An aspartate flanked by valines stood out on a glutamate-rich face of the target, a bacterial lipoyl-binding domain-containing protein, and the binder was an antibody Fv directed at that face. All structures and binding effects described here were computed, and none was measured in a laboratory.

Target sequence: MHELTVPKMGMDTTEVEILKWIVKVGDNVKKGDPVAEIEFEKATTEIESEVSGVIEEILFKEGDIVDVGSVICRIKND

Starting Fv: VH: QVQLVQSGAEVRKPGASVKVSCKASGDTFSSNKISWVRQAPGQGLEWMGSILIIYDITAYAQKFQGRVTITADESTSTAYMELSSLRSEDTAIYYCARRKINKPALDSWGKGTLVTVSS VL: DIQMTQSPSTLSASIGDRVTITCRASEGIKNRLAWYQQKPGKAPKLLIYKASTLQSGAPSRFSGSGSGTDFTLTISSLQPDDFATYYCQQNRYNPWTFGGGTKLEIK

Numbering is sequential along each chain. Antibody residues are marked VH or VL, and unmarked residues belong to the target. The aspartate, Asp67, initially shared a salt-bridge partner, VH Arg99, with Glu15. Each candidate was made from and compared with the parent, the best design up to that point.

## Candidate 1

VH Asn102 in CDR-H3, which lay against Phe60 and Val66 and hydrogen-bonded with the Asp67 backbone, was mutated to Gly. The predicted loss was large. No reliable pose emerged, but glycine probably gave up side-chain contacts and loosened the loop.

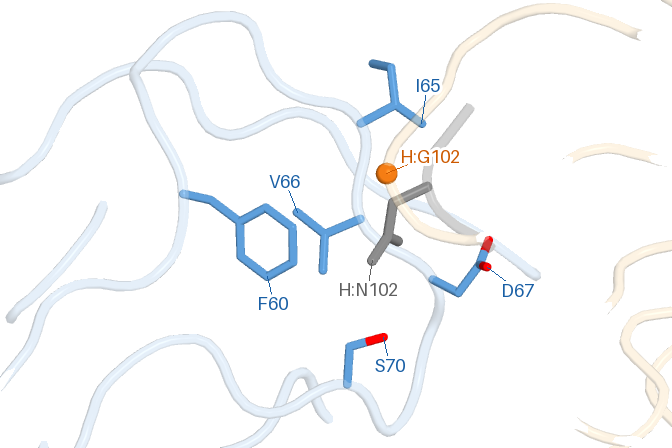
VH Asn102 to Gly near Phe60, Val66 and Asp67, with the old side chain gray, the new residue orange and target residues blue. The close-ups each come from a single predicted structure, whose polar contacts are dashed; only those that persist from model to model count as bonds in the text.

## Candidate 2

VH Tyr55 to Leu was paired with VH Asn102 to Arg. The CDR-H2 tyrosine had covered Val68 and Gly69, hydrogen-bonding to the Gly69 backbone, while the asparagine had met Phe60, Val66 and Asp67. The modelled interaction got weaker. The pose was uncertain, and although arginine may have been too long, neither mutation could be singled out.

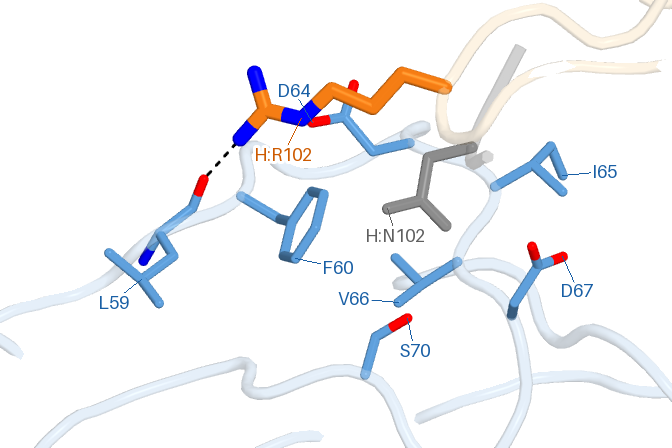
VH Asn102 to Arg beside Phe60, Val66 and Asp67.

## Candidate 3

VH Thr58, a CDR-H2 residue that only grazed Met11 and Asp12, became Asn. Predicted affinity was essentially unchanged. Asparagine also brushed Thr14, but apparently remained too peripheral to matter.

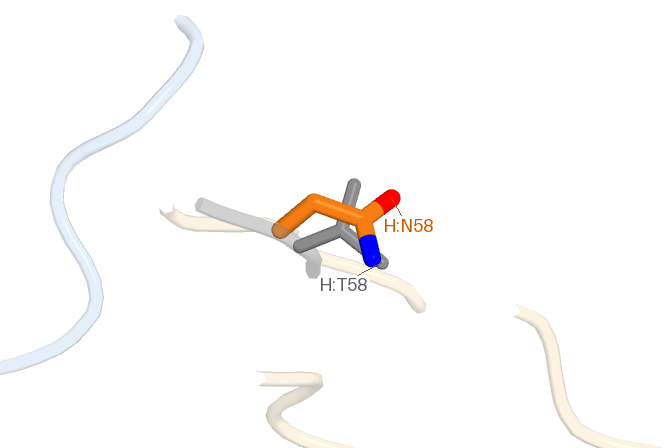
VH Thr58 to Asn, with no target residue close enough to draw.

## Candidate 4

VH Thr58 to Ala shortened the same side chain at the edge of Met11 and Asp12. The modelled interaction held steady. Alanine kept those faint contacts, and VL Asn94 gained packing against Glu41. The threonine hydroxyl seemed dispensable.

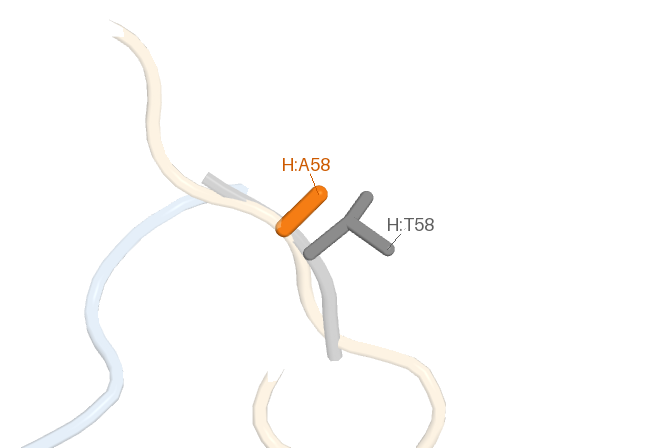
VH Thr58 to Ala, with no target residue within drawing range.

## Candidate 5

This candidate combined VH Leu52 to Arg with VL Tyr93 to Leu. In CDR-H2, the leucine had rested on Thr14, Asp67 and Val68; in CDR-L3, the tyrosine had hydrogen-bonded to Glu39 and lain along Glu41 and Lys42. The pair was expected to reduce affinity. No dependable pose was obtained, leaving crowding by arginine and loss of the tyrosine hydroxyl as possible causes.

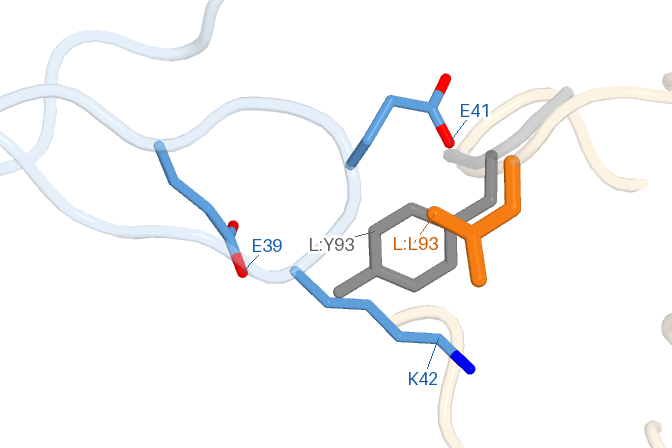
VL Tyr93 to Leu, overlaid on the parent's pose near Glu39, Glu41 and Lys42.

## Candidate 6

VH Tyr55, which contacted Val68 and Gly69, became Gln, and VH Thr58, at the fringe of Met11 and Asp12, became Ile. The result was a predicted gain, and this candidate became the parent. Glutamine gave up Gly69 and packed against Lys8 and Val68, while isoleucine stayed marginal. A flexible polar side chain may have suited the Lys8 edge, but neither mutation was tested alone.

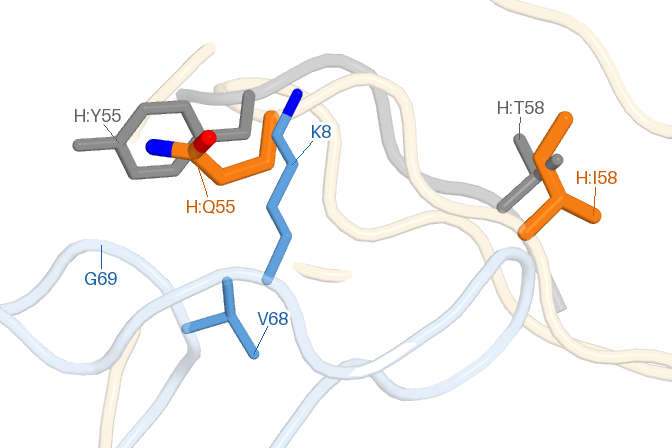
VH Tyr55 to Gln and VH Thr58 to Ile, with Lys8, Val68 and Gly69.

## Candidate 7

VH Ile57 to His accompanied VL Tyr93 to Leu. The CDR-H2 isoleucine had nestled among Lys8, Asp12, Thr14 and Val68, and the tyrosine had engaged Glu39, Glu41 and Lys42. The modelled interaction became much weaker. With no trustworthy pose, the cause remained unresolved, though a polar ring could have fitted poorly in the isoleucine's place.

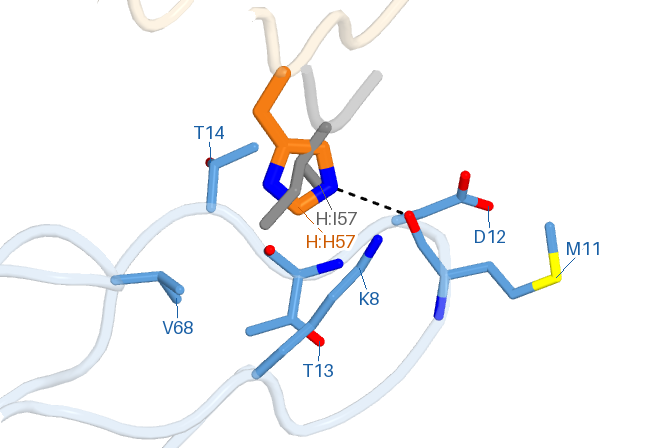
VH Ile57 to His among Lys8, Asp12, Thr14 and Val68.

## Candidate 8

VH Ile101 in CDR-H3, which packed against Asp67, was changed to Lys. This mutation was expected to enhance affinity and was carried forward in the new parent. Lysine made only glancing contact with Asp67 and Ser70 and formed no salt bridge. Its charge may simply have suited the acidic surroundings better than a hydrocarbon did.

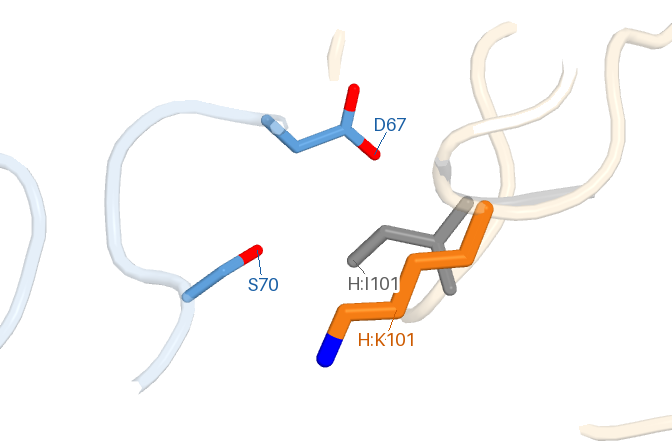
VH Ile101 to Lys near Asp67 and Ser70.

## Candidate 9

VH Lys33 to Tyr replaced a CDR-H1 residue that formed a salt bridge with Glu15 and both packed against and hydrogen-bonded to Thr14. A large predicted loss followed. Tyrosine bonded to the Thr14 backbone and touched Thr14 and Asp67, but the salt bridge was gone. VH Leu52 also lost Thr14 and Asp67, and VH Gln55 lost Val68. New contacts from VH Asp56 to Lys8 and VH Lys101 to Asp67 apparently could not offset the missing charge and disturbed packing.

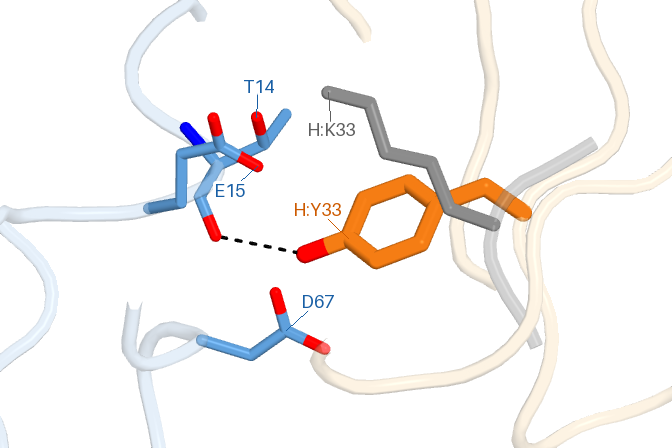
VH Lys33 to Tyr beside Thr14, Glu15 and Asp67.

## Candidate 10

VL Lys30 in CDR-L1, which lay against Glu17 in a salt bridge, became Arg. Computed affinity stayed about level. Arginine preserved that pairing and added a salt bridge to Glu39, suggesting that either cation served.

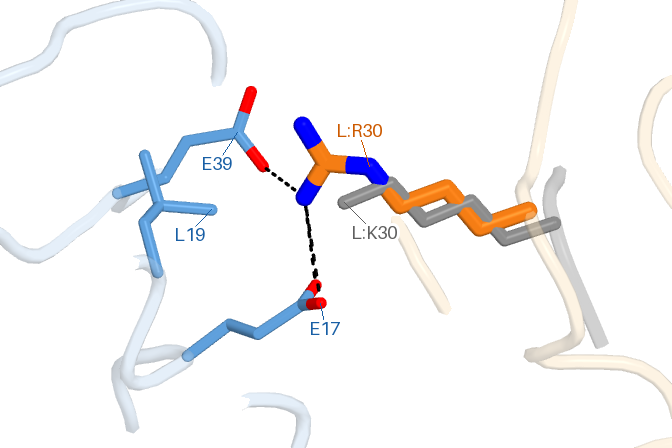
VL Lys30 to Arg near Glu17, Leu19 and Glu39.

## Candidate 11

VL Tyr93 to Pro removed the phenol that hydrogen-bonded to Glu39 and leaned on Glu41 and Lys42. The modelled interaction weakened. Proline merely skimmed Glu15 and Glu41, while VL Lys30 traded its packing on Glu17 for a salt bridge to Glu39. The loss probably reflected the missing reach and hydroxyl of tyrosine, which leucine had also lacked.

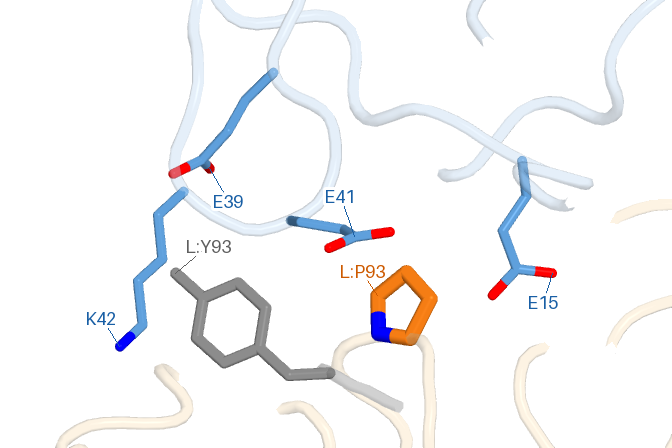
VL Tyr93 to Pro with Glu15, Glu39, Glu41 and Lys42.

## Candidate 12

VH Asn102, now touching Phe60 and hydrogen-bonding with the Asp67 backbone, was mutated to Asp. There was no appreciable predicted change. Aspartate kept Phe60 and a bond to the Asp67 backbone, although its own backbone bond disappeared and its charge lay near that of Asp67. Given the glycine result, a short polar side chain seemed more important than neutrality.

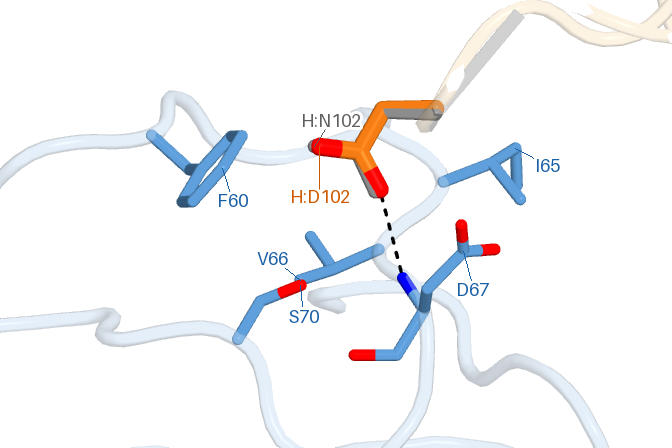
VH Asn102 to Asp near Phe60, Asp67 and Ser70.

## Candidate 13

VH Leu52 to Ile was joined by VL Arg32 to Leu. The leucine had contacted Thr14 and Asp67, and the CDR-L1 arginine had formed a salt bridge with Glu17, bonded to the Gly63 backbone and rested on Ile65. Together they were expected to reduce affinity sharply. The complex could not be placed with confidence; either the lost charge or isoleucine's different branching could have been responsible.

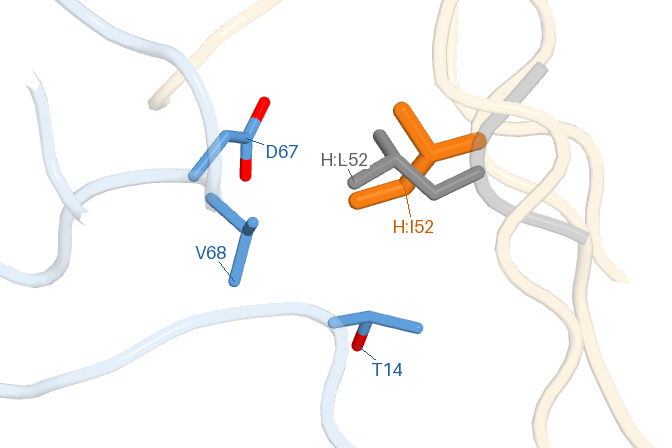
VH Leu52 to Ile beside Thr14, Asp67 and Val68.

## Candidate 14

VH Leu52, packed on Thr14 and Asp67, was changed to Glu. The model showed a far weaker interaction. Glutamate retained only Thr14, while VH Gln55 gained a backbone bond to Lys8 and VH Asn102 gained packing on Asp67. A carboxylate was probably unwelcome in this closely packed spot beside Asp67.

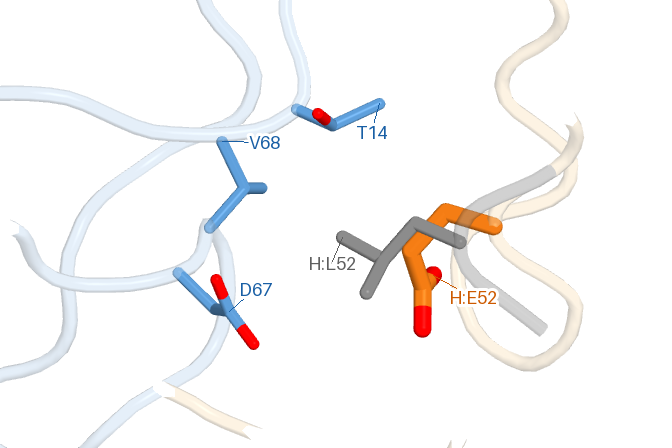
VH Leu52 to Glu with Thr14, Asp67 and Val68.

## Candidate 15

VH Leu52, on Thr14 and Asp67, became Phe, while VH Gln55, on Lys8 and Val68, reverted to Tyr. The outcome was a predicted loss. Phenylalanine added Val68, tyrosine exchanged Lys8 for Gly69, and VH Ile57 lost Val68. VH Lys33 and VH Asn102 both gained contacts with Asp67. The rings may have crowded the isoleucine, but the contacts did not clearly explain the result or implicate one mutation.

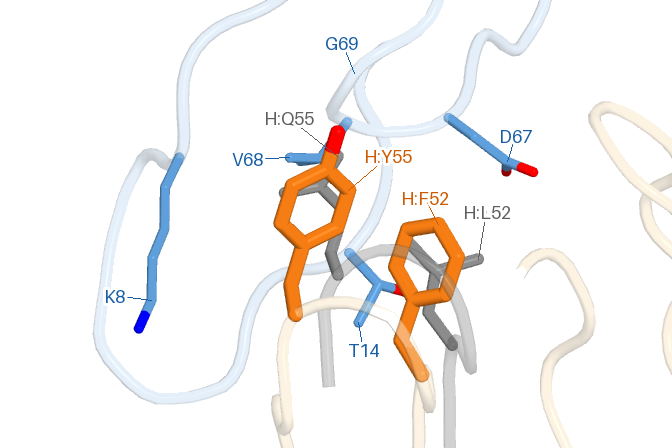
VH Leu52 to Phe and VH Gln55 to Tyr around Lys8, Thr14, Asp67, Val68 and Gly69.

## Candidate 16

VH Ile58, in faint contact with Met11 and Asp12, was mutated to His. Expected affinity hardly moved. Histidine was equally detached, consistent with a position indifferent to side-chain chemistry.

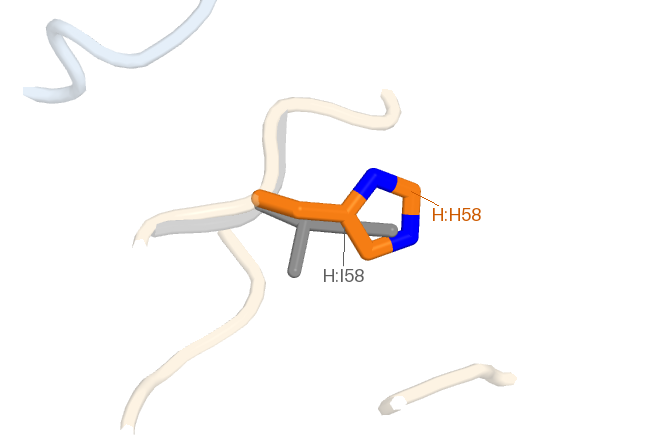
VH Ile58 to His, with no target residue near enough to show.

## Candidate 17

VL Arg32 to Tyr replaced the side chain that engaged Glu17, the Gly63 backbone and Ile65. The mutation was expected to reduce affinity. Tyrosine packed on Glu17 and Ile65 and hydrogen-bonded to Glu17, but lost Gly63. A neutral hydrogen bond was probably a poor substitute for the salt bridge.

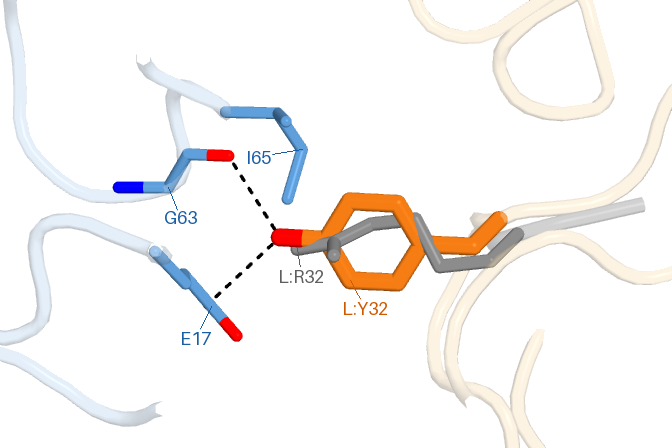
VL Arg32 to Tyr near Glu17, Gly63 and Ile65.

## Candidate 18

VH Lys103, a CDR-H3 residue with no persistent target contact, became Glu. The modelled interaction got stronger, and the mutation was kept. Glutamate made no persistent contact either, so direct contacts did not explain the gain. It may have steadied a loop rich in positive charge.

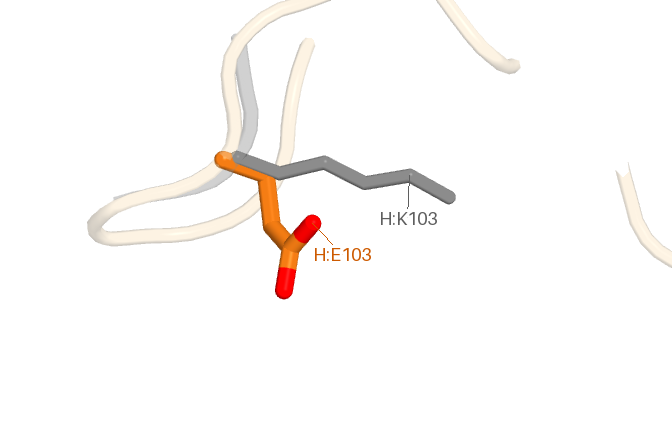
VH Lys103 to Glu, with no target residue close enough to display.

## The final design

Candidate 18 was the best overall, with a confidently modelled interface and a large predicted gain over the start. It carried VH Tyr55 to Gln, VH Thr58 to Ile, VH Ile101 to Lys and VH Lys103 to Glu. In its model, VH Asn102 also hydrogen-bonded to Ser70, and VL Arg32 paired with Glu15 instead of Glu17.

Final Fv: VH: QVQLVQSGAEVRKPGASVKVSCKASGDTFSSNKISWVRQAPGQGLEWMGSILIIQDIIAYAQKFQGRVTITADESTSTAYMELSSLRSEDTAIYYCARRKKNEPALDSWGKGTLVTVSS VL: DIQMTQSPSTLSASIGDRVTITCRASEGIKNRLAWYQQKPGKAPKLLIYKASTLQSGAPSRFSGSGSGTDFTLTISSLQPDDFATYYCQQNRYNPWTFGGGTKLEIK

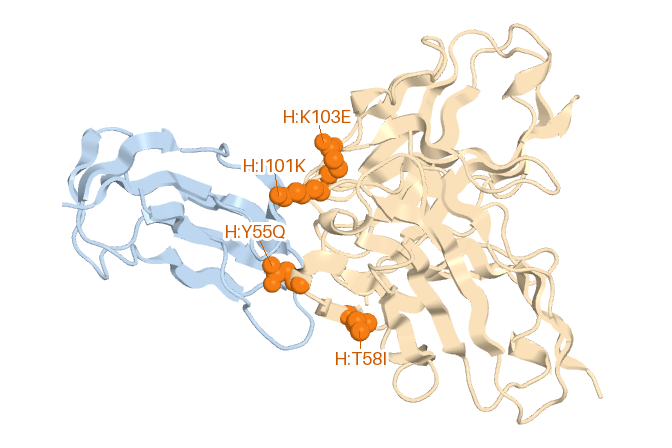
The final complex, with the target pale blue, the Fv pale orange and side chains differing from the start as orange spheres.

## What the predictions favored

The predictions favored positive side chains facing Glu15, Glu17 and Asp67: lysine at VH 33, arginine at VL 32, either at VL 30, and lysine over isoleucine at VH 101. Salt bridges from VH Arg99, VL Arg92 (to Glu39) and VL Glu27 (to Lys42) persisted but were never tested.

The patch around Lys8, Thr14 and Val68 was best served by aliphatic VH Leu52 and VH Ile57, with glutamine at VH 55, although the last two were varied only alongside other mutations. Phe60 and the Asp67 backbone suited a short polar residue at VH 102, and Glu39, Glu41 and Lys42 suited tyrosine at VL 93. VH 58 tolerated varied side chains, while VH 103 favored glutamate over lysine without steadily touching the target.

The changes to avoid, by these predictions, were tyrosine in place of VH Lys33 or VL Arg32, an acid at VH 52, glycine at VH 102 and proline at VL 93.